The starting design is a 68-residue minibinder against a cytochrome c domain-containing protein from Sphingomonadales.

Target sequence: MRRAVLPLLSMVSLGACASNEPPSDPAVMVQEAQARSDILADRFQKELLSALTAAMAADGPQGAISVCSSIAPALAAQISEESGATVRRTALRTRNPAASPDATERRVMESWAAAPFGVDGKPRRWSAYEGGQYRYMRAIPTMPMCLACHGENVAPEVMAAIRAHYPADQATGFASGQLRGAFSIRWEEAALARAIKGGEGAQRGLHP

Starting design: SEEARMRRQRMRDEARQAFKDAGLTQFEVSVNPRDERMPLIVRDKDTGKLTWMDIDVVRREVADLQRQ

Predicted complex (target, then binder):
Amino acid sequence: MRRAVLPLLSMVSLGACASNEPPSDPAVMVQEAQARSDILADRFQKELLSALTAAMAADGPQGAISVCSSIAPALAAQISEESGATVRRTALRTRNPAASPDATERRVMESWAAAPFGVDGKPRRWSAYEGGQYRYMRAIPTMPMCLACHGENVAPEVMAAIRAHYPADQATGFASGQLRGAFSIRWEEAALARAIKGGEGAQRGLHP
Amino acid sequence: SEEARMRRQRMRDEARQAFKDAGLTQFEVSVNPRDERMPLIVRDKDTGKLTWMDIDVVRREVADLQRQ
């Protein structure tokens, strides 16, 4: 029956009603976006590398071109659908012209072109929040195994396969360690909030 | 480390000076101690945009804006 009890109960109870609303502080939410985007980029890289390695073993570099033309877009779409993010790869010099960068993506990749690795030796990253979207980018350096299709001395039969699938290809002449492209991942604010809420349930109280 | 902290502060001061020299007074720069790959936080006061980046991205953005 004291005044302090009623105000505290009202504030606490009414504050709990907002529990359907996720945290909206961009500084906090950007950390979640970065962590989740790293996981998505790692998954994309691992699954694509696995498919490319299998195709290379089965059919050589020509098989790898067929994989990129069909599997890479499908994998990007699958990861996007499952996560709620928009996951894509982009590059300054594209094999698939649909991977052309927007103005922001171009500026970020241009700043990375000479040195795609950060001070810790890992691929460089960039993030932003604007207009209810969280954006993430991570550099994709050229690895030695990529050189069969992206290098300076691509075999003629591989070049023929590239031109057949990608008539406007710009993505040869890379050396190992050069910037090949970047992951570009976007989260609508509501989609990120749903991913956080679902992940919290799966992490602790939703054991299978 | 102390070296990493001082490096971030030098980057912040460089970014602040680059925006000032370009007349771009809407940008506020602070350090991000949590991620050395993105040591700078840039806030556009006019739009509310927040960006986590390194100094090379700042240099590119200033150069692009000066060309306009």
């Amino acid at each position: 029956m004291r005044r302090a009890v009623l105000p505290l109960l009202s504030m606490v109870s009414l504050g709990a009603c907002a529990s359907n609303e996720p945290p909206s502080d961009p500084a906090v939410m950007v950390q979640e976006a970065q962590a989740r985007s790293d996981i998505l980029a790692d998954r994309f890289q691992k699954e694509l590398l696995s498919a490319l390695t299998a195709a290379m073993a089965a059919d050589g570099p020509q098989g790898a071109i067929s994989v990129c033309s069909s599997i890479a877009p499908a994998l990007a779409a699958q990861i996007s659908e499952e996560s709620g993010a928009t996951v894509r790869r982009t590059a300054l010099r594209t094999r698939n012209p649909a991977a052309s960068p927007d103005a922001t993506e171009r500026r970020v990749m241009e700043s990375w072109a000479a040195a795609p690795f950060g001070v810790d030796g890992k691929p460089r990253r960039w993030s932003a929040y604007e207009g209810g979207q969280y954006r993430y980018m991570r550099a994709i350096p050229t690895m030695p195994m990529c050189l069969a299709c992206h290098g300076e001395n691509v075999a003629p039969e591989v070049m023929a396969a590239i031109r057949a699938h990608y008539p406007a290809d710009q993505a040869t002449g890379f050396a190992s360690g050069q910037l090949r492209g970047a992951f570009s991942i976007r989260w609508e604010e509501a989609a990120l909030a749903r991913a956080i809420k679902g992940g919290e349930g799966a992490q602790r109280g939703l054991h299978p | 480390s102390e070296e990493a902290r001082m490096r971030r502060q030098r980057m912040r001061d460089e970014a602040r000076q680059a925006f000032k020299d370009a007349g771009l007074t809407q940008f506020e720069v602070s350090v991000n101690p949590r991620d050395e790959r993105m040591p700078l936080i840039v806030r556009d006061k006019d739009t509310g945009k927040l960006t986590w980046m390194d100094i090379d991205v700042v240099r590119r953005e200033v150069a692009d804006l000066q060309r306009q």

The binder's third strand pairs with a target strand, with backbone hydrogen bonds from Leu50 and Trp52 to the target's Tyr129 and Ser127. Its loops and second helix meet charged target residues nearby. All structures and effects described here come from computational prediction, not measurement. Each design makes a substitution in the reference, the best binder so far, and is compared with it.

Binder Lys49, on the third strand, forms a salt bridge with target Glu130. Hypothetically, would Lys49→Ala make this binder worse at binding or better?

Prediction: Far worse. No reliable bound arrangement emerges. Alanine lacks both charge and reach, so the salt bridge probably secures this end of the paired strands.

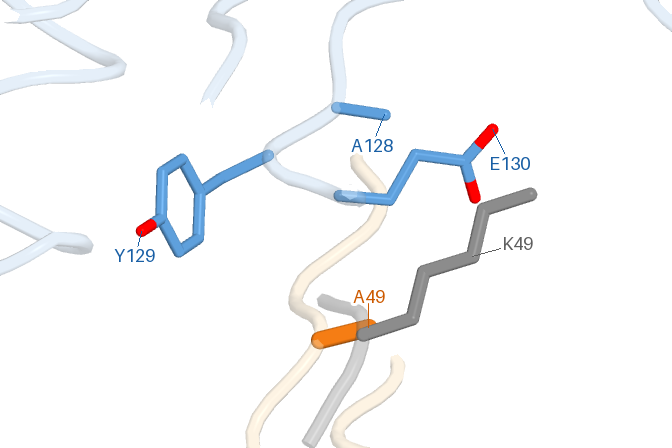
Lys49→Ala near target Ala128, Tyr129 and Glu130, with the old side chain gray, the new one orange and target residues blue. Throughout, dashed lines are the polar contacts of just the one model drawn; the text goes by what most predictions agree on, which may be fewer bonds.

Binder Asp54, in the loop after that strand, pairs with target Arg124. Is the Asp54→Asn design worth synthesizing if the goal is tighter binding?

Prediction: No, it probably binds far worse. The binder cannot be placed with confidence. Asparagine is similar in size but neutral, suggesting that the negative charge matters.

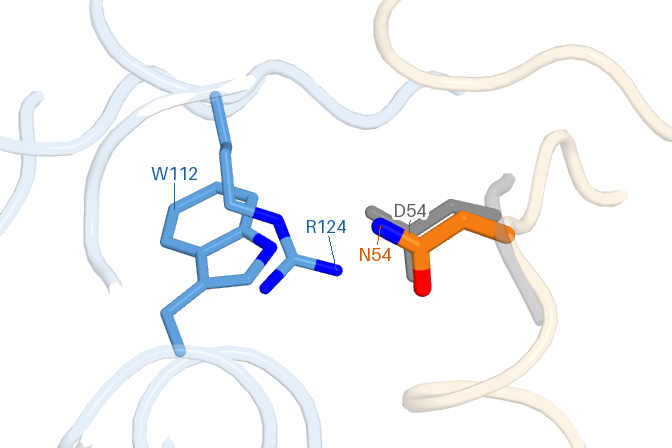
Asp54→Asn overlaid on the reference pose, with target Trp112 and Arg124.

Binder Asp64, on the second helix, touches target Arg107 and lies near the like charge of Glu110. What's the binding verdict on Asp64→Glu?

Prediction: Unfavorable, with much weaker binding and no dependable pose. The charge is unchanged, so the extra length may be at fault, though the contacts do not explain so large a loss.

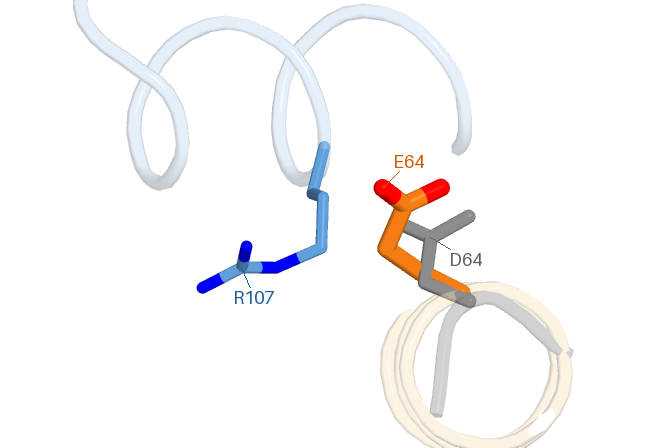
Asp64→Glu overlaid on the reference pose, with target Arg107.

Binder Arg60, on the same helix, lies against target Arg107 and forms a salt bridge with Glu110. Does Arg60→Ala reduce affinity for the target?

Prediction: No, affinity seems to increase, and this design becomes the reference. Ala60 touches target Ser111, while binder Thr51 loses contact with target Ala128. Removing a bulky positive group beside Arg107 may be worth more than the lost salt bridge.

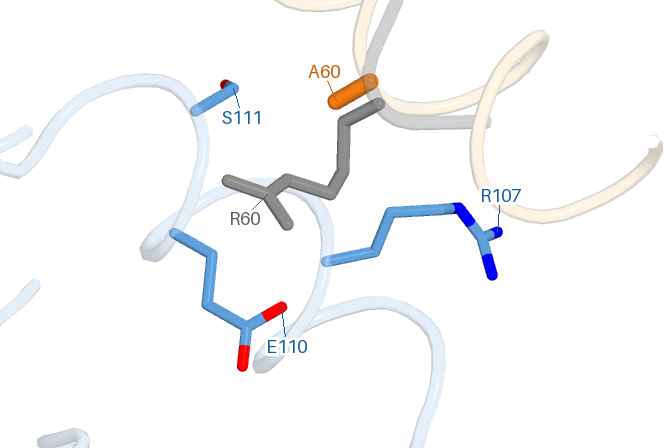
Arg60→Ala with target Arg107, Glu110 and Ser111.

Binder Trp52, on the third strand, now rests against Ala27 and Val30 of a target helix and Ser127, Ala128 and Tyr129 of the target strand. Is binding lower or higher after Trp52→Tyr?

Prediction: Lower. Tyrosine keeps the backbone hydrogen bond but contacts only Val30 and Ser127. Its single ring apparently spans the gap between helix and strand less well.

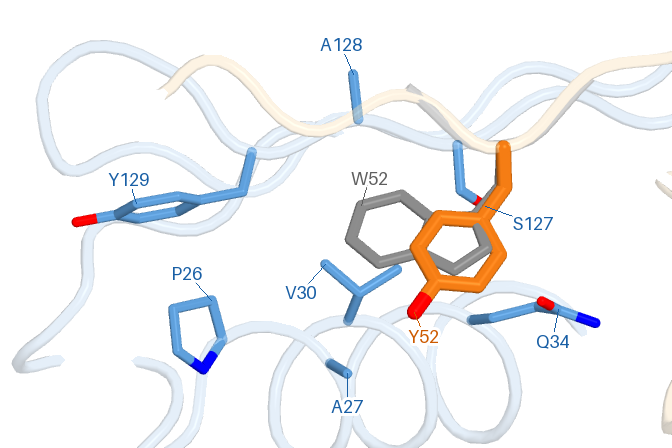
Trp52→Tyr with target Ala27, Val30, Ser127, Ala128 and Tyr129.

Phenylalanine offers a ring with no polar group at the same site. Is the Trp52→Phe design worth pursuing for binding?

Prediction: No, it binds far worse. Phe52 touches target Ala27, Val30, Gln31 and Ser127 but loses Ala128 and Tyr129. Gains elsewhere, including a hydrogen bond from binder Asp35 to target Gln34, seem unable to replace tryptophan's coverage of the strand.

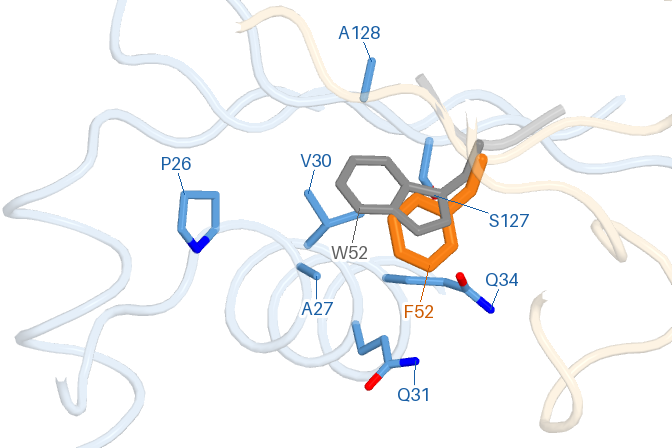
Trp52→Phe with target Ala27, Val30, Gln31 and Ser127.

Binder Asp54 still forms its salt bridge with target Arg124. Hypothetically, would Asp54→Leu make binding worse or better?

Prediction: Far worse, with no trustworthy placement of the binder. Hydrophobic leucine, like polar asparagine, cannot balance the arginine, which again points to a need for charge.

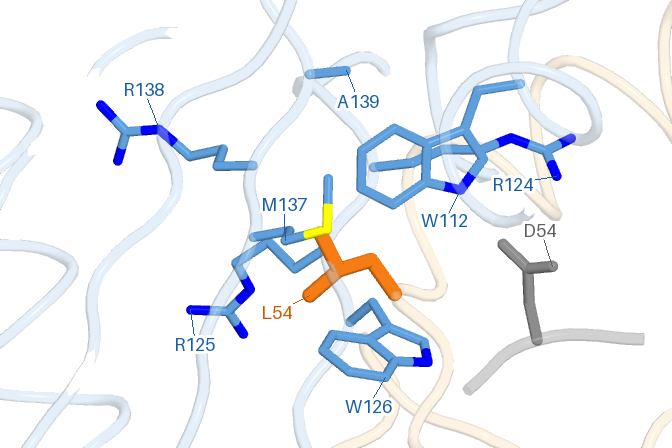
Asp54→Leu overlaid on the reference pose, with target Trp112, Arg124 and Trp126.

Binder Arg37, in a loop, forms a salt bridge with target Asp120, hydrogen bonds to the Pro123 backbone and lies against Lys122 and Arg125. Is Arg37→Gln worth synthesizing for tighter binding?

Prediction: Yes, likely worth it. The gain is large, and the new reference carries Arg37→Gln/Arg60→Ala. Gln37 hydrogen bonds to Asp120 and to the backbone of Lys122, Pro123 and Arg125, although binder Met38 loses contact with target Gln34. A neutral amide can both donate and accept hydrogen bonds, and it probably also relieves repulsion from Arg125.

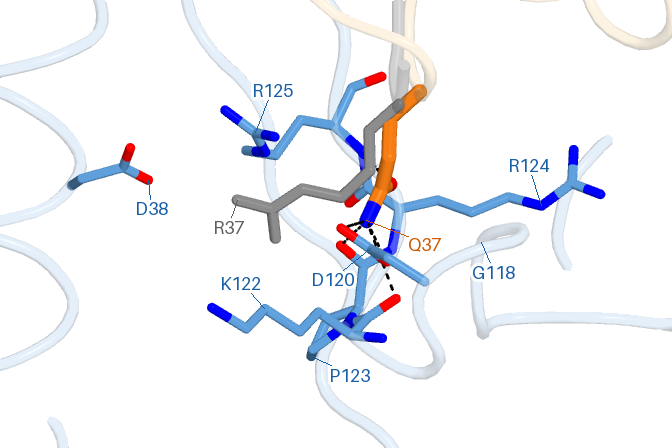
Arg37→Gln with target Asp120, Lys122, Pro123 and Arg125.

Binder Val57, on the second helix, sits against target Trp126. What's the binding verdict on Val57→Asn?

Prediction: Indifferent, with no real change, so valine stays. Asn57 keeps the Trp126 contact and adds a hydrogen bond to target Ser111. That bond may only repay the cost of taking an amide out of water.

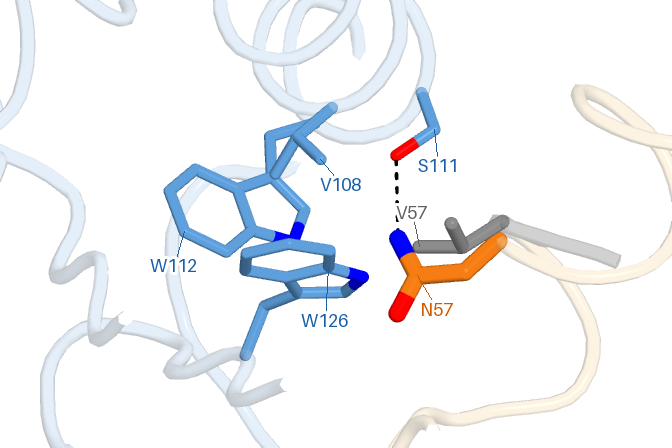
Val57→Asn with target Val108, Ser111, Trp112 and Trp126.

Binder Gln37 hydrogen bonds to target Asp120 and the nearby backbone. Does Gln37→Glu reduce affinity?

Prediction: Yes, affinity seems to decrease. Glu37 gains a salt bridge with target Arg125, but it loses the backbone hydrogen bonds and brings negative charge close to Asp120. With both signs present on this part of the target, either charge appears to meet some repulsion.

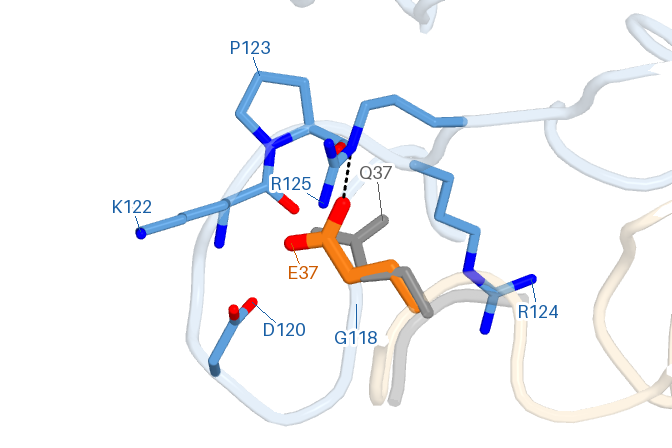
Gln37→Glu with target Asp120, Lys122, Pro123 and Arg125.

With Gln37 in place, binder Trp52 touches target Pro26 as well as its earlier helix and strand partners. Is binding lower or higher after Trp52→Phe in this background?

Prediction: Much lower. Phe52 gains target Gln31 but loses Pro26, Ala128 and Tyr129, and binder Val57 comes off target Trp126. A similar result in both backgrounds suggests that the smaller ring itself is responsible.

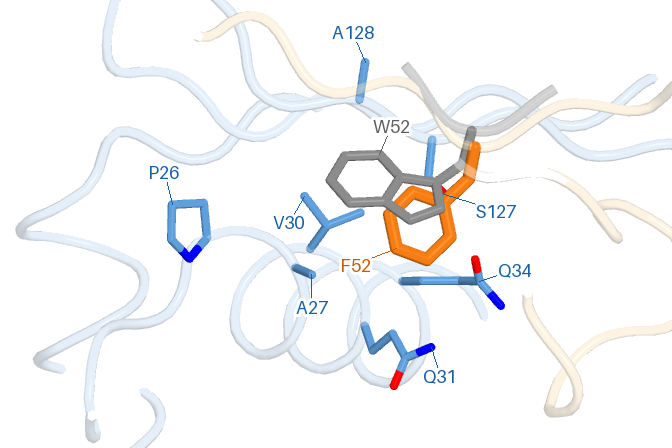
Trp52→Phe with target Pro26, Ala27, Val30, Gln31 and Ser127.

Valine, a branched residue common in strands, can also stand where binder Trp52 meets the target's helix and strand. Is Trp52→Val worth pursuing for binding?

Prediction: No, it binds far worse. Val52 retains the backbone hydrogen bond but reaches only target Val30 and Ser127, and binder Gln37 loses its hydrogen bond to target Asp120. Suiting a strand is apparently no substitute for filling the space beside it.

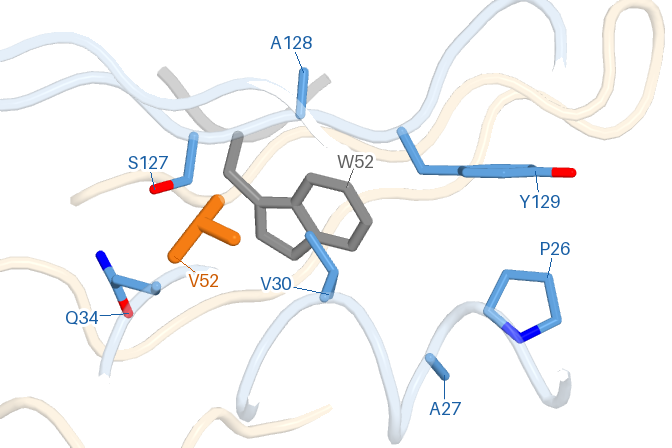
Trp52→Val with target Val30, Ser127, Ala128 and Tyr129.

Isoleucine brings one more carbon than valine to that site. Hypothetically, would Trp52→Ile make the reference worse at binding or better?

Prediction: Worse. The binder shifts, and Ile52 meets target Val30, Gln31, Gln34 and Ser127, while binder Gln37 loses its bonds to the target backbone at Lys122 and Pro123. The new helix contacts may partly offset the lost coverage of the strand.

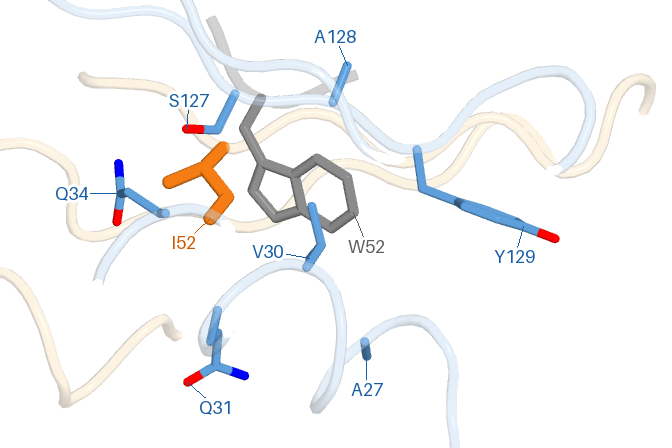
Trp52→Ile with target Val30, Gln31, Gln34 and Ser127.

Lysine puts a flexible, charged chain where binder Trp52 covers target Val30 and Tyr129. Is Trp52→Lys worth synthesizing if the goal is tighter binding?

Prediction: No, it probably binds far worse. Lys52 hydrogen bonds to target Gln31 and touches Val30, Gln34 and Ser127, while binder Arg34 lets go of Gln31. A narrow chain presumably cannot replace a broad ring on this largely nonpolar patch.

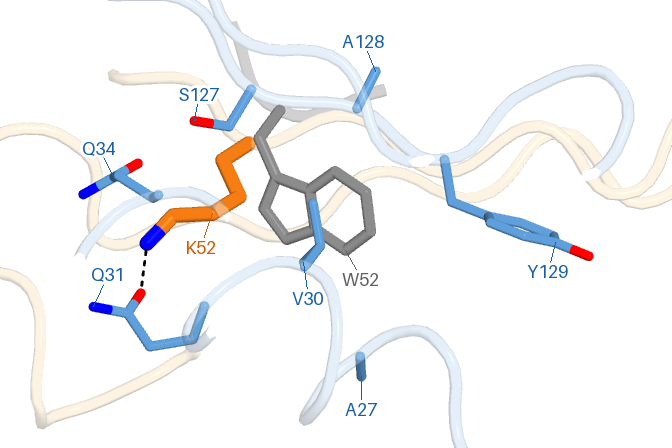
Trp52→Lys with target Val30, Gln31, Gln34 and Ser127.

Binder Met38, in a loop, nestles against target Arg125 and Trp126. What's the binding verdict on Met38→Arg?

Prediction: Unfavorable, with much weaker binding. No convincing complex forms, plausibly because a positive charge replaces a nonpolar contact right beside Arg125.

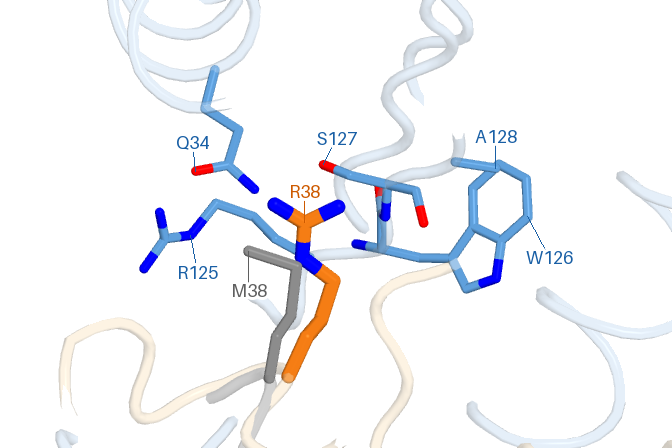
Met38→Arg overlaid on the reference pose, with target Gln34, Arg125 and Trp126.

Binder Asp54 reaches target Arg124 with a short acidic side chain. Does Asp54→Glu reduce affinity?

Prediction: Yes, affinity seems to decrease. Glu54 keeps the salt bridge and adds a hydrogen bond to target Trp112, but binder Gln37 loses its bond to the target's Pro123 backbone. The charge appears to preserve the complex, while the added length may disturb the fit.

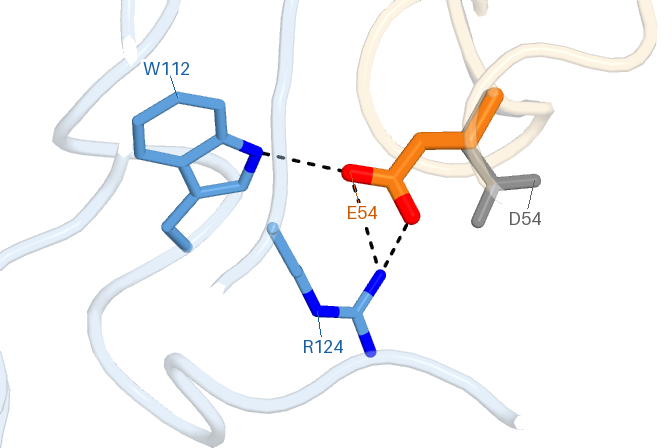
Asp54→Glu with target Trp112 and Arg124.

Binder Met11, on the first helix, makes no lasting contact with the target. Is binding lower or higher after Met11→Leu?

Prediction: Higher, and the substitution is kept. Leu11 makes no consistent contact either, so the interface does not explain the gain. Leucine might steady the binder's own fold.

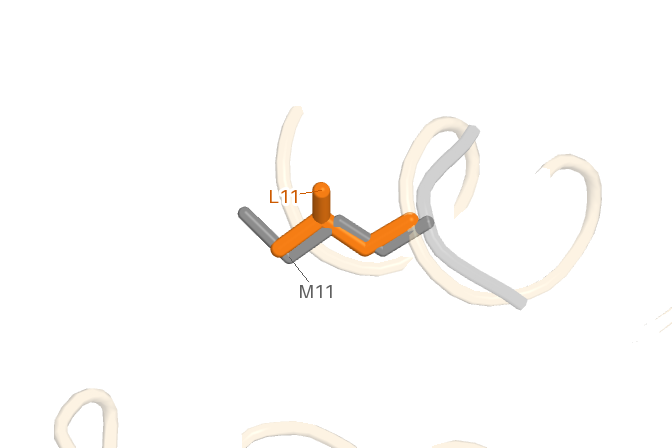
Met11→Leu, with no target residue close enough to be drawn.

The best design overall is Met11→Leu/Arg37→Gln/Arg60→Ala, predicted to bind far better than the starting design through a confidently modelled interface.

Final design: SEEARMRRQRLRDEARQAFKDAGLTQFEVSVNPRDEQMPLIVRDKDTGKLTWMDIDVVRAEVADLQRQ

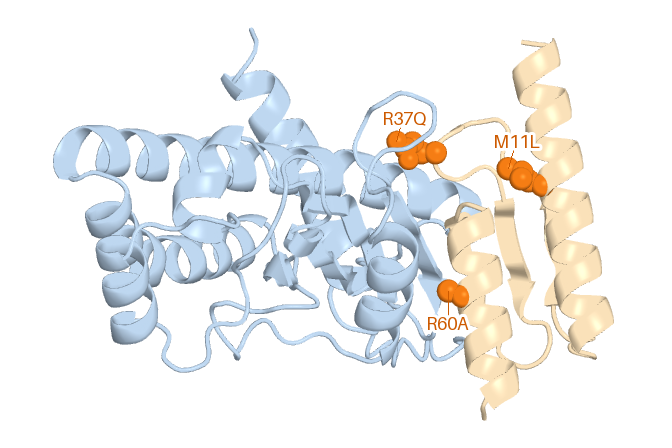
The whole final complex, with the target pale blue, the binder pale orange and the side chains that differ from the start as orange spheres.

Against this target, the predictions favor a binder strand paired with the target's Ser127 to Tyr129 and carrying tryptophan at position 52. Every replacement tried there keeps the backbone hydrogen bond, yet loses contact with target Ala128 and Tyr129 and is expected to bind less well. On either side, they favor salt bridges from binder Lys49 to target Glu130 and from binder Asp54 to target Arg124. Aspartate is preferred to glutamate both at 54 and at 64, which faces target Arg107.

In the binder loop that meets target Asp120 and Arg125, the predictions favor a neutral, hydrogen-bonding glutamine at 37 and a nonpolar methionine at 38. They also prefer small alanine to arginine at 60 and leucine to methionine at 11, away from the interface, while position 57 accepts valine or asparagine. They disfavor shrinking Trp52, removing the charge at 49 or 54, lengthening the acids at 54 or 64, and placing either charge at 37 or arginine at 38.